Designing a minibinder against a helix-turn-helix regulator

Our target is a helix-turn-helix transcriptional regulator from Bacillales, possibly one domain of a larger protein.

Target sequence: MLGTRLKALRIKKNLTQKQLAEKINVTNVSVSGYESGNRTPDTDTLQLIADFFEVSTDYLLGRSNHPQLTAEKDLEVDAEVDELMKILEAMPLEERKEMEARILAYAQGLADAKKRK

Starting binder, 92 residues: SNSDSGGLSPETSERLLKIFEELDSESIRRFFEHLLEETAKEQAKTPESKEKIVRELREPALKLADRAVTPEDALNGVKMVMAMVAKAAAAQ

Computed backbone of the complex, before any changes:
Amino acid sequence: MLGTRLKALRIKKNLTQKQLAEKINVTNVSVSGYESGNRTPDTDTLQLIADFFEVSTDYLLGRSNHPQLTAEKDLEVDAEVDELMKILEAMPLEERKEMEARILAYAQGLADAKKRK
Amino acid sequence: SNSDSGGLSPETSERLLKIFEELDSESIRRFFEHLLEETAKEQAKTPESKEKIVRELREPALKLADRAVTPEDALNGVKMVMAMVAKAAAAQ
Repeated sequence: MLGTRLKALRIKKNLTQKQLAEKINVTNVSVSGYESGNRTPDTDTLQLIADFFEVSTDYLLGRSNHPQLTAEKDLEVDAEVDELMKILEAMPLEERKEMEARILAYAQGLADAKKRK
Repeated sequence: SNSDSGGLSPETSERLLKIFEELDSESIRRFFEHLLEETAKEQAKTPESKEKIVRELREPALKLADRAVTPEDALNGVKMVMAMVAKAAAAQ
């Protein structure tokens, strides 16, 4: 979990592994090890990563699915979202399917446009 | 999660995850703008209500897009946008 999230965060900021290593005061080999899952950062390094990317340590460790929330707050938000999504279940099934199809078609169009670049 | 997410089918969720793997940050922002528009269009009672919902929720929706780090984060953001619109539409 940490390795995949760390790599995604680094790429989102357009950083190489070496550039990230410099920002969090570790070696390039250490960043490579963190991202591959071969090495686990110590507590101080984990905190530096969290601070640099402005995410919670719980998110880095996979205890939260929301980048800026603790595990406890994540559970509260997820429960609220689940309750509100039940309102959408009252929508007729065919209308819901049509909305989902339009959303998917748009998303696919964005992906197709990127490939042409 | 094993719950169907209420508003998104498991099939749609899986397809969105694969698409999000291909999108850059700008494309994800544009998708969230479109998602807000489509969800509000489907749930608002009037064109005026739809416009109000879109205007009020645009910044929160884009914040979710900007905070998304992985495809799974983006999918969670989709569910949150749909939930926010449902709440706003119910208040109309």

The site lies mostly on the target's helices from Val77 to Lys115, where hydrophobic and charged side chains mingle, with another patch around Lys12, Tyr59 and Pro67. Every structure and outcome here comes from a prediction model, and real binding may differ. Each mutant is compared with the template, the best design so far. Substitutions are always in the binder.

We begin with Glu42 to Arg. The glutamate rests on target Met91 and Met99 and forms a salt bridge with Arg102, but lies near the like-charged Glu95. Does this mutant retain less predicted affinity than the template? No, it holds more. Arg42 packs against target Glu95 and Met99, and relieving the repulsion probably outweighs the lost bridge. This becomes the template.

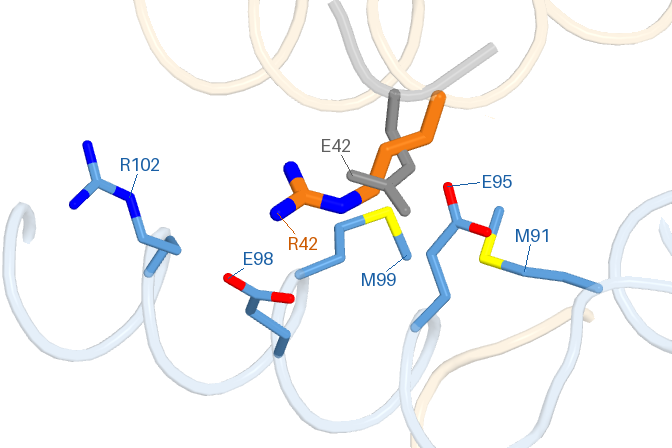
Glu42 to Arg near target Glu95, Met99 and Arg102, with the old side chain gray, the new one orange and target residues blue. Here and below, any dashes link polar atoms that lie close in one sampled model; the discussion ignores those that don't recur across predictions.

Asp73, in the binder's fourth helix, hydrogen-bonds to target Tyr59 and lies against Pro67. In the model, does Asp73 to Ser tighten or loosen the complex? It loosens it. Serine only grazes target Tyr59 and Asn65, and seems too short to keep the hydrogen bond.

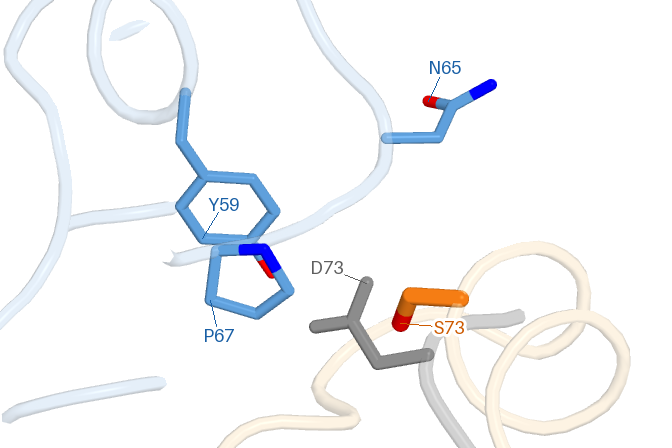
Asp73 to Ser, with target Tyr59, Asn65 and Pro67.

Arg30, in the second helix, leans on target Leu110. Can you say whether, after Arg30 to Asp, the binder is predicted to attach better? No, about as before. Aspartate keeps that contact and hydrogen-bonds to target Tyr106, so charge apparently matters little here. The template stays.

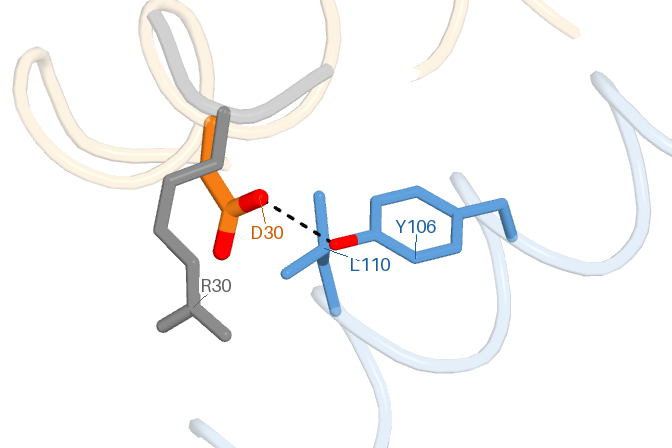
Arg30 to Asp, with target Tyr106 and Leu110.

Now take Leu8 to Asp with Ala86 to Pro. The loop leucine touches target Glu100, and the helical alanine touches Ile87. Would this be a step backward? Yes, predicted binding worsens sharply, and the model cannot place the binder reliably. An acid beside a glutamate or a proline within a helix could each be responsible.

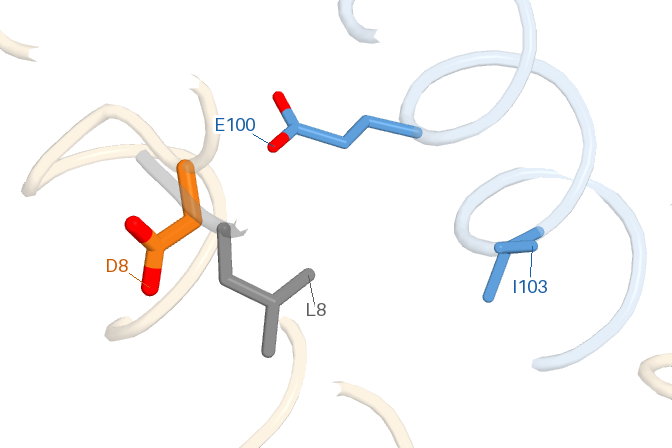
Leu8 to Asp, with target Glu100 and Ile103.

Leu16, in the first helix, sits on target Leu104. Does Leu16 to Trp improve predicted binding, or is it a liability? It is a severe liability. Tryptophan touches target Ile103 and Leu104, but binder Ser9 loses a hydrogen bond to target Glu100, and binder Thr12 leaves Leu104. The position seems shaped for leucine, with the large ring displacing its neighbours.

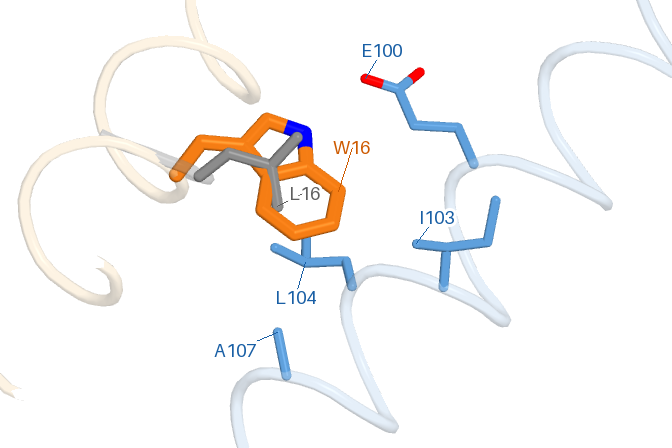
Leu16 to Trp, with target Glu100, Ile103 and Leu104.

Consider Arg30 to Gly with Ala90 to Val. The arginine meets target Leu110, while the alanine hardly reaches Ile87. Is the mutant's computed affinity lower? No, it is about the same. Gly30 only brushes target Tyr106, and Val90 settles on Ile87. Either both matter little or their effects cancel, and neither is kept.

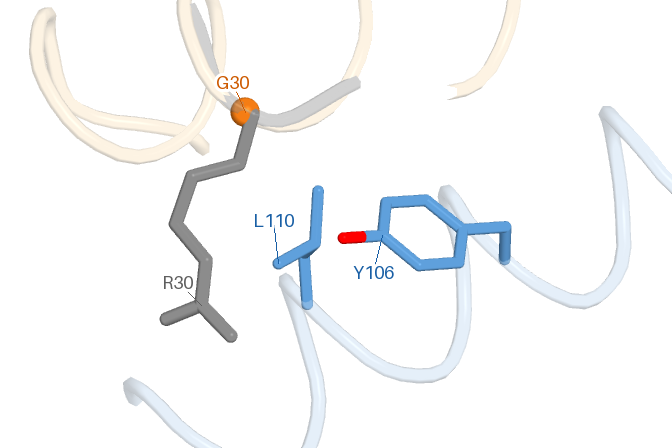
Arg30 to Gly, with target Tyr106 and Leu110.

His34 lies against target Ile103 and Tyr106, and Met82 against target Met85 and Leu88. Do His34 to Phe and Met82 to Gln tighten or loosen the modelled complex? They tighten it, giving a new template. Phe34 packs on target Arg102 and Tyr106, Gln82 keeps methionine's partners, and binder Lys79 gains a salt bridge to target Asp82. A less polar ring may suit Tyr106, though we cannot divide the credit.

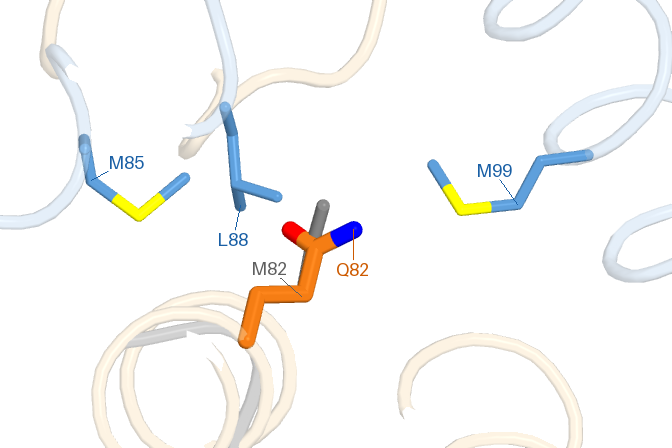
Met82 to Gln, with target Met85, Leu88 and Met99.

Arg67, in the third helix, contacts target Gln68. After Arg67 to Pro, should we expect better attachment? No, the binder is predicted to attach less well. The proline makes only glancing contacts, binder Val69 loses target Tyr59 and Pro67, and binder Asp73 also loses Pro67. Proline's rigid backbone probably shifts this whole segment.

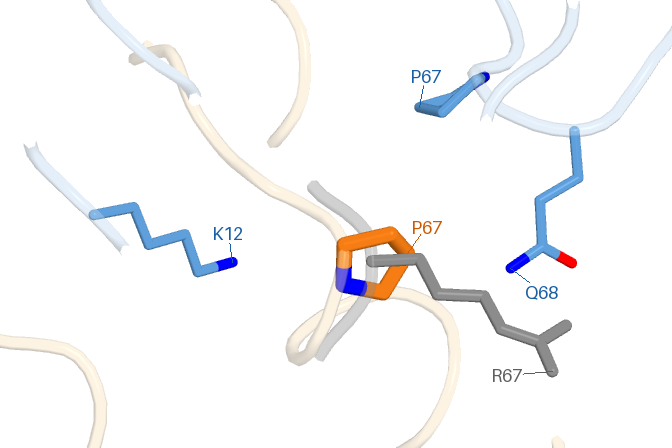
Arg67 to Pro, with target Lys12, Pro67 and Gln68.

Return to Gln82, which spans target Met85 and Leu88. Would Gln82 to Asn set the binder back? Yes, predicted binding worsens. Asparagine keeps only Leu88, and binder Lys79 loses its packing and salt bridge. Since methionine and glutamine both reach Met85, length appears to matter.

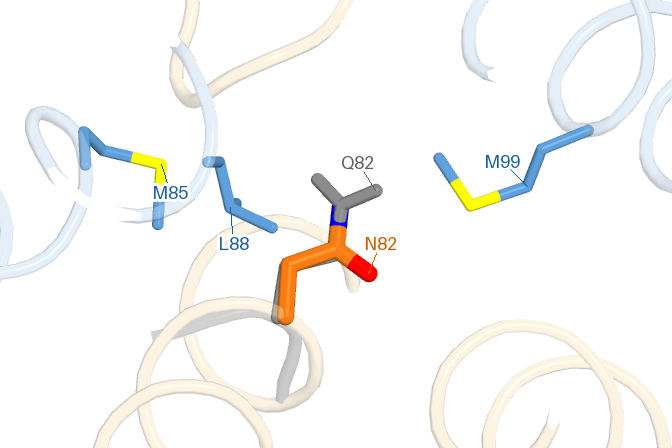
Gln82 to Asn, with target Met85 and Leu88.

Next come Leu16 to Met, Glu38 to Tyr and Ala86 to Trp. On the target, the leucine touches Ile103 and Leu104, the glutamate pairs with Arg102, and the alanine meets Ile87. Are they an improvement or a liability? A large liability, the model predicts. Met16 trades target Ile103 for Ala107, Tyr38 spreads over Met99, Arg102 and Ile103, and Trp86 adds Met91. The lost salt bridge or the added bulk may outweigh this extra packing.

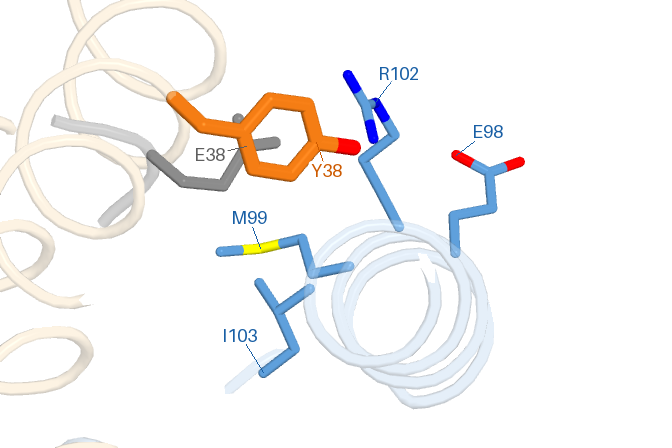
Glu38 to Tyr, with target Met99, Arg102 and Ile103.

Try Arg30 to Met, Gln43 to Trp and Asp66 to Trp. The first two positions touch target Leu110 and Leu88 respectively, and the third bonds to Lys12 through its backbone. Does this mutant keep less predicted affinity? Yes, it keeps less. Those contacts survive and Trp43 adds target Ile87 and Met91, but binder Lys79 loses its packing and salt bridge. Bulk may nudge the fourth helix, though no substitution can be singled out.

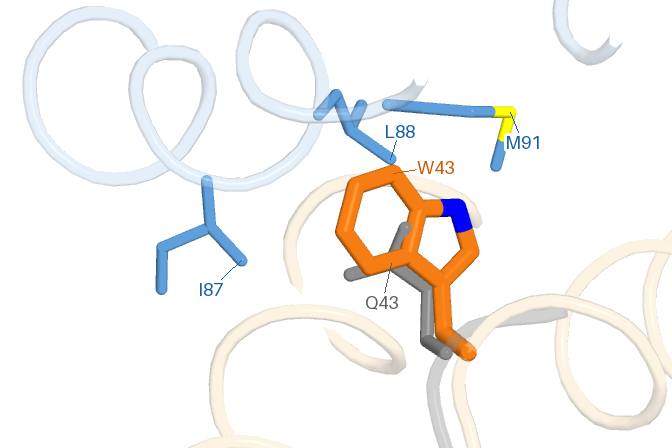
Gln43 to Trp, with target Ile87, Leu88 and Met91.

Leu16 covers target Ile103 and Leu104, and Phe31 covers Ile103 and Ala107. Do Leu16 to Met and Phe31 to Lys tighten or loosen the computed complex? They loosen it greatly, leaving no trustworthy arrangement. Burying a charge on this hydrophobic face is a plausible cause, but the methionine may contribute.

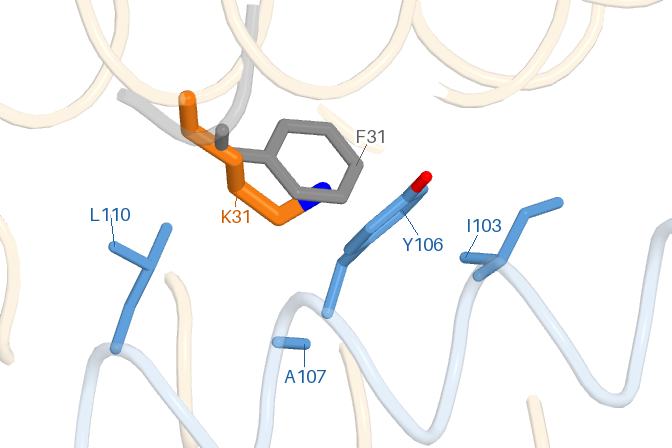
Phe31 to Lys, with target Ile103, Tyr106, Ala107 and Leu110.

Gly6 skims target Met85, Thr12 hydrogen-bonds to target Glu100 and touches Leu104, and Phe34 rests on target Arg102 and Tyr106. With Gly6 to Asn, Thr12 to Lys and Phe34 to Asp, would you expect better attachment? No, predicted attachment is far poorer, and the binder's position becomes uncertain. Removing threonine's hydroxyl, the aromatic ring or both could explain it.

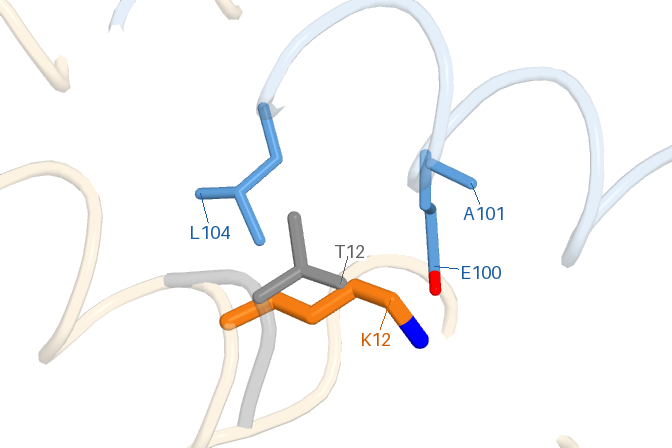
Thr12 to Lys, with target Glu100, Ala101 and Leu104.

Now consider Gln43 to Leu, Arg67 to Gln and Ala90 to Leu. Gln43 touches target Leu88, Arg67 touches target Gln68, and Ala90 scarcely meets target Ile87. Is this a step backward? No, it is a predicted step forward, and becomes the template. Leu43 covers target Leu88 and Met91, Leu90 packs on Ile87, and Gln67 preserves the old contact. The leucines plausibly suit this greasy patch, although neither is tested alone.

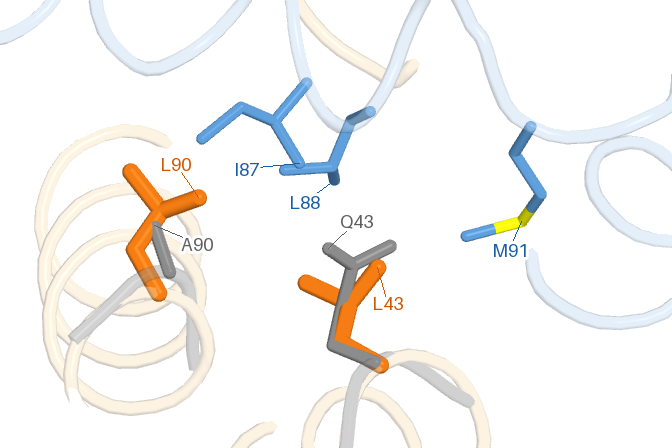
Gln43 to Leu and Ala90 to Leu, with target Ile87, Leu88 and Met91.

Lys41 sits near target Arg102, another positive charge. Does Lys41 to Arg help or hurt predicted binding? Neither; it is neutral and is not kept. Arginine leaves the same like charges side by side.

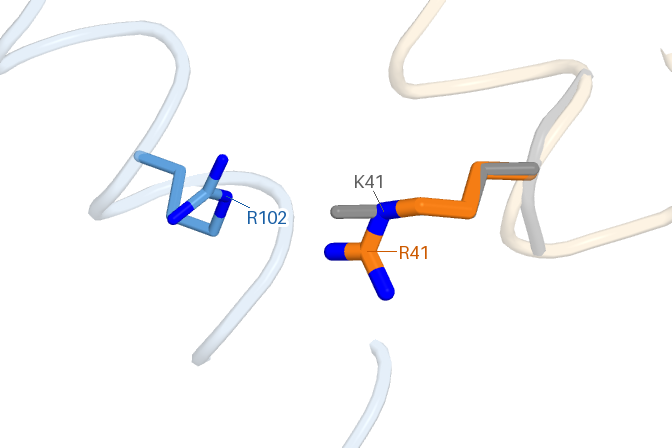
Lys41 to Arg, with target Arg102.

Glu14 has no lasting target contact, while Arg15 lies on target Leu104. Do Glu14 to Ala and Arg15 to Glu leave less predicted affinity? No, about the same, so the template stands. Ala14 remains free and Glu15 still meets target Leu104, suggesting that this contact depends on the side chain's carbons more than its charge.

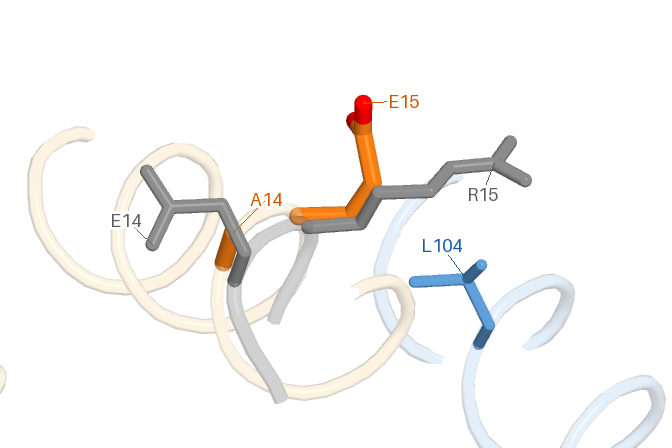
Arg15 to Glu and Glu14 to Ala, with target Leu104.

Take Phe31 to Ala, Phe34 to Thr and Ala86 to Phe. Between them the phenylalanines cover target Arg102, Ile103, Tyr106 and Ala107, while the alanine touches Ile87. Does the modelled complex tighten or loosen? It loosens drastically, with no dependable placement of the binder. Losing both rings probably hollows out the interface, and Phe86 may add crowding.

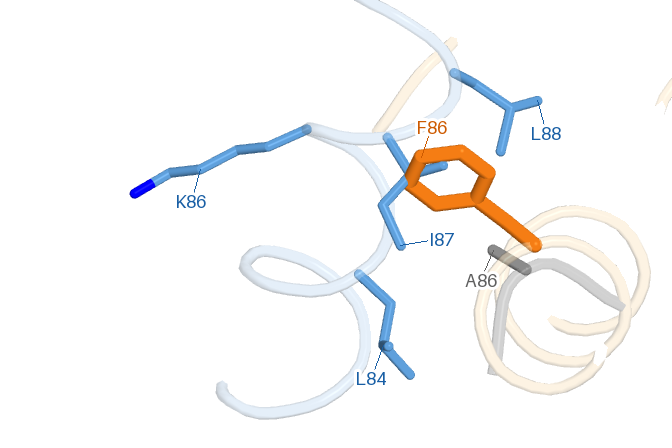
Ala86 to Phe, laid onto the template's pose, with target Leu84, Lys86, Ile87 and Leu88.

The best design therefore carries Phe34, Arg42, Leu43, Gln67, Gln82 and Leu90, and is predicted to bind far better than the start.

Final binder: SNSDSGGLSPETSERLLKIFEELDSESIRRFFEFLLEETAKRLAKTPESKEKIVRELREPALKLADQAVTPEDALNGVKMVQAMVAKAALAQ

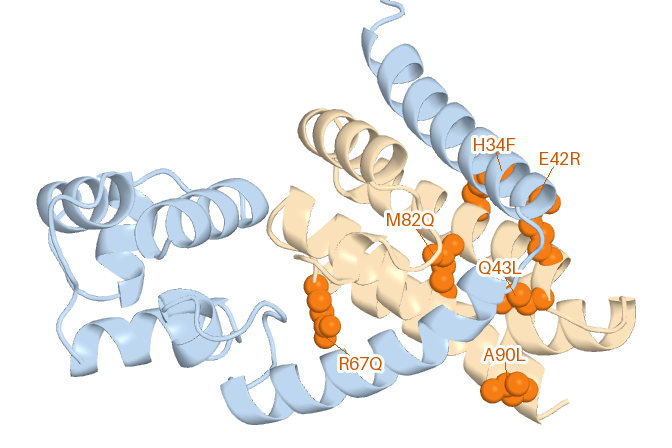
The final complex, with the target pale blue, the binder pale orange and the substituted side chains as orange spheres.

What, then, does this target want? The predictions favor hydrophobic cover for its face from Ile103 to Ala107, supplied by binder Leu16, Phe31 and Phe34. They favor leucines at binder positions 43 and 90, as part of a combined change, against target Ile87, Leu88 and Met91, and a side chain at 82 long enough to reach target Met85.

Around this packing, the favored design pairs binder Arg42 with target Glu98, Glu38 with target Arg102, and Lys79 with target Asp82. Binder Ser9 and Thr12 hydrogen-bond to target Glu100, and binder Asp73 to target Tyr59. Binder positions 14, 15, 30 and 41 appear more forgiving.

The predictions argue against tryptophan at binder position 16, proline at 67, and shortening 73 or 82. Every mutant that removes Phe31 or Phe34 or replaces Ala86 also fares far worse in the model, though always with other substitutions alongside.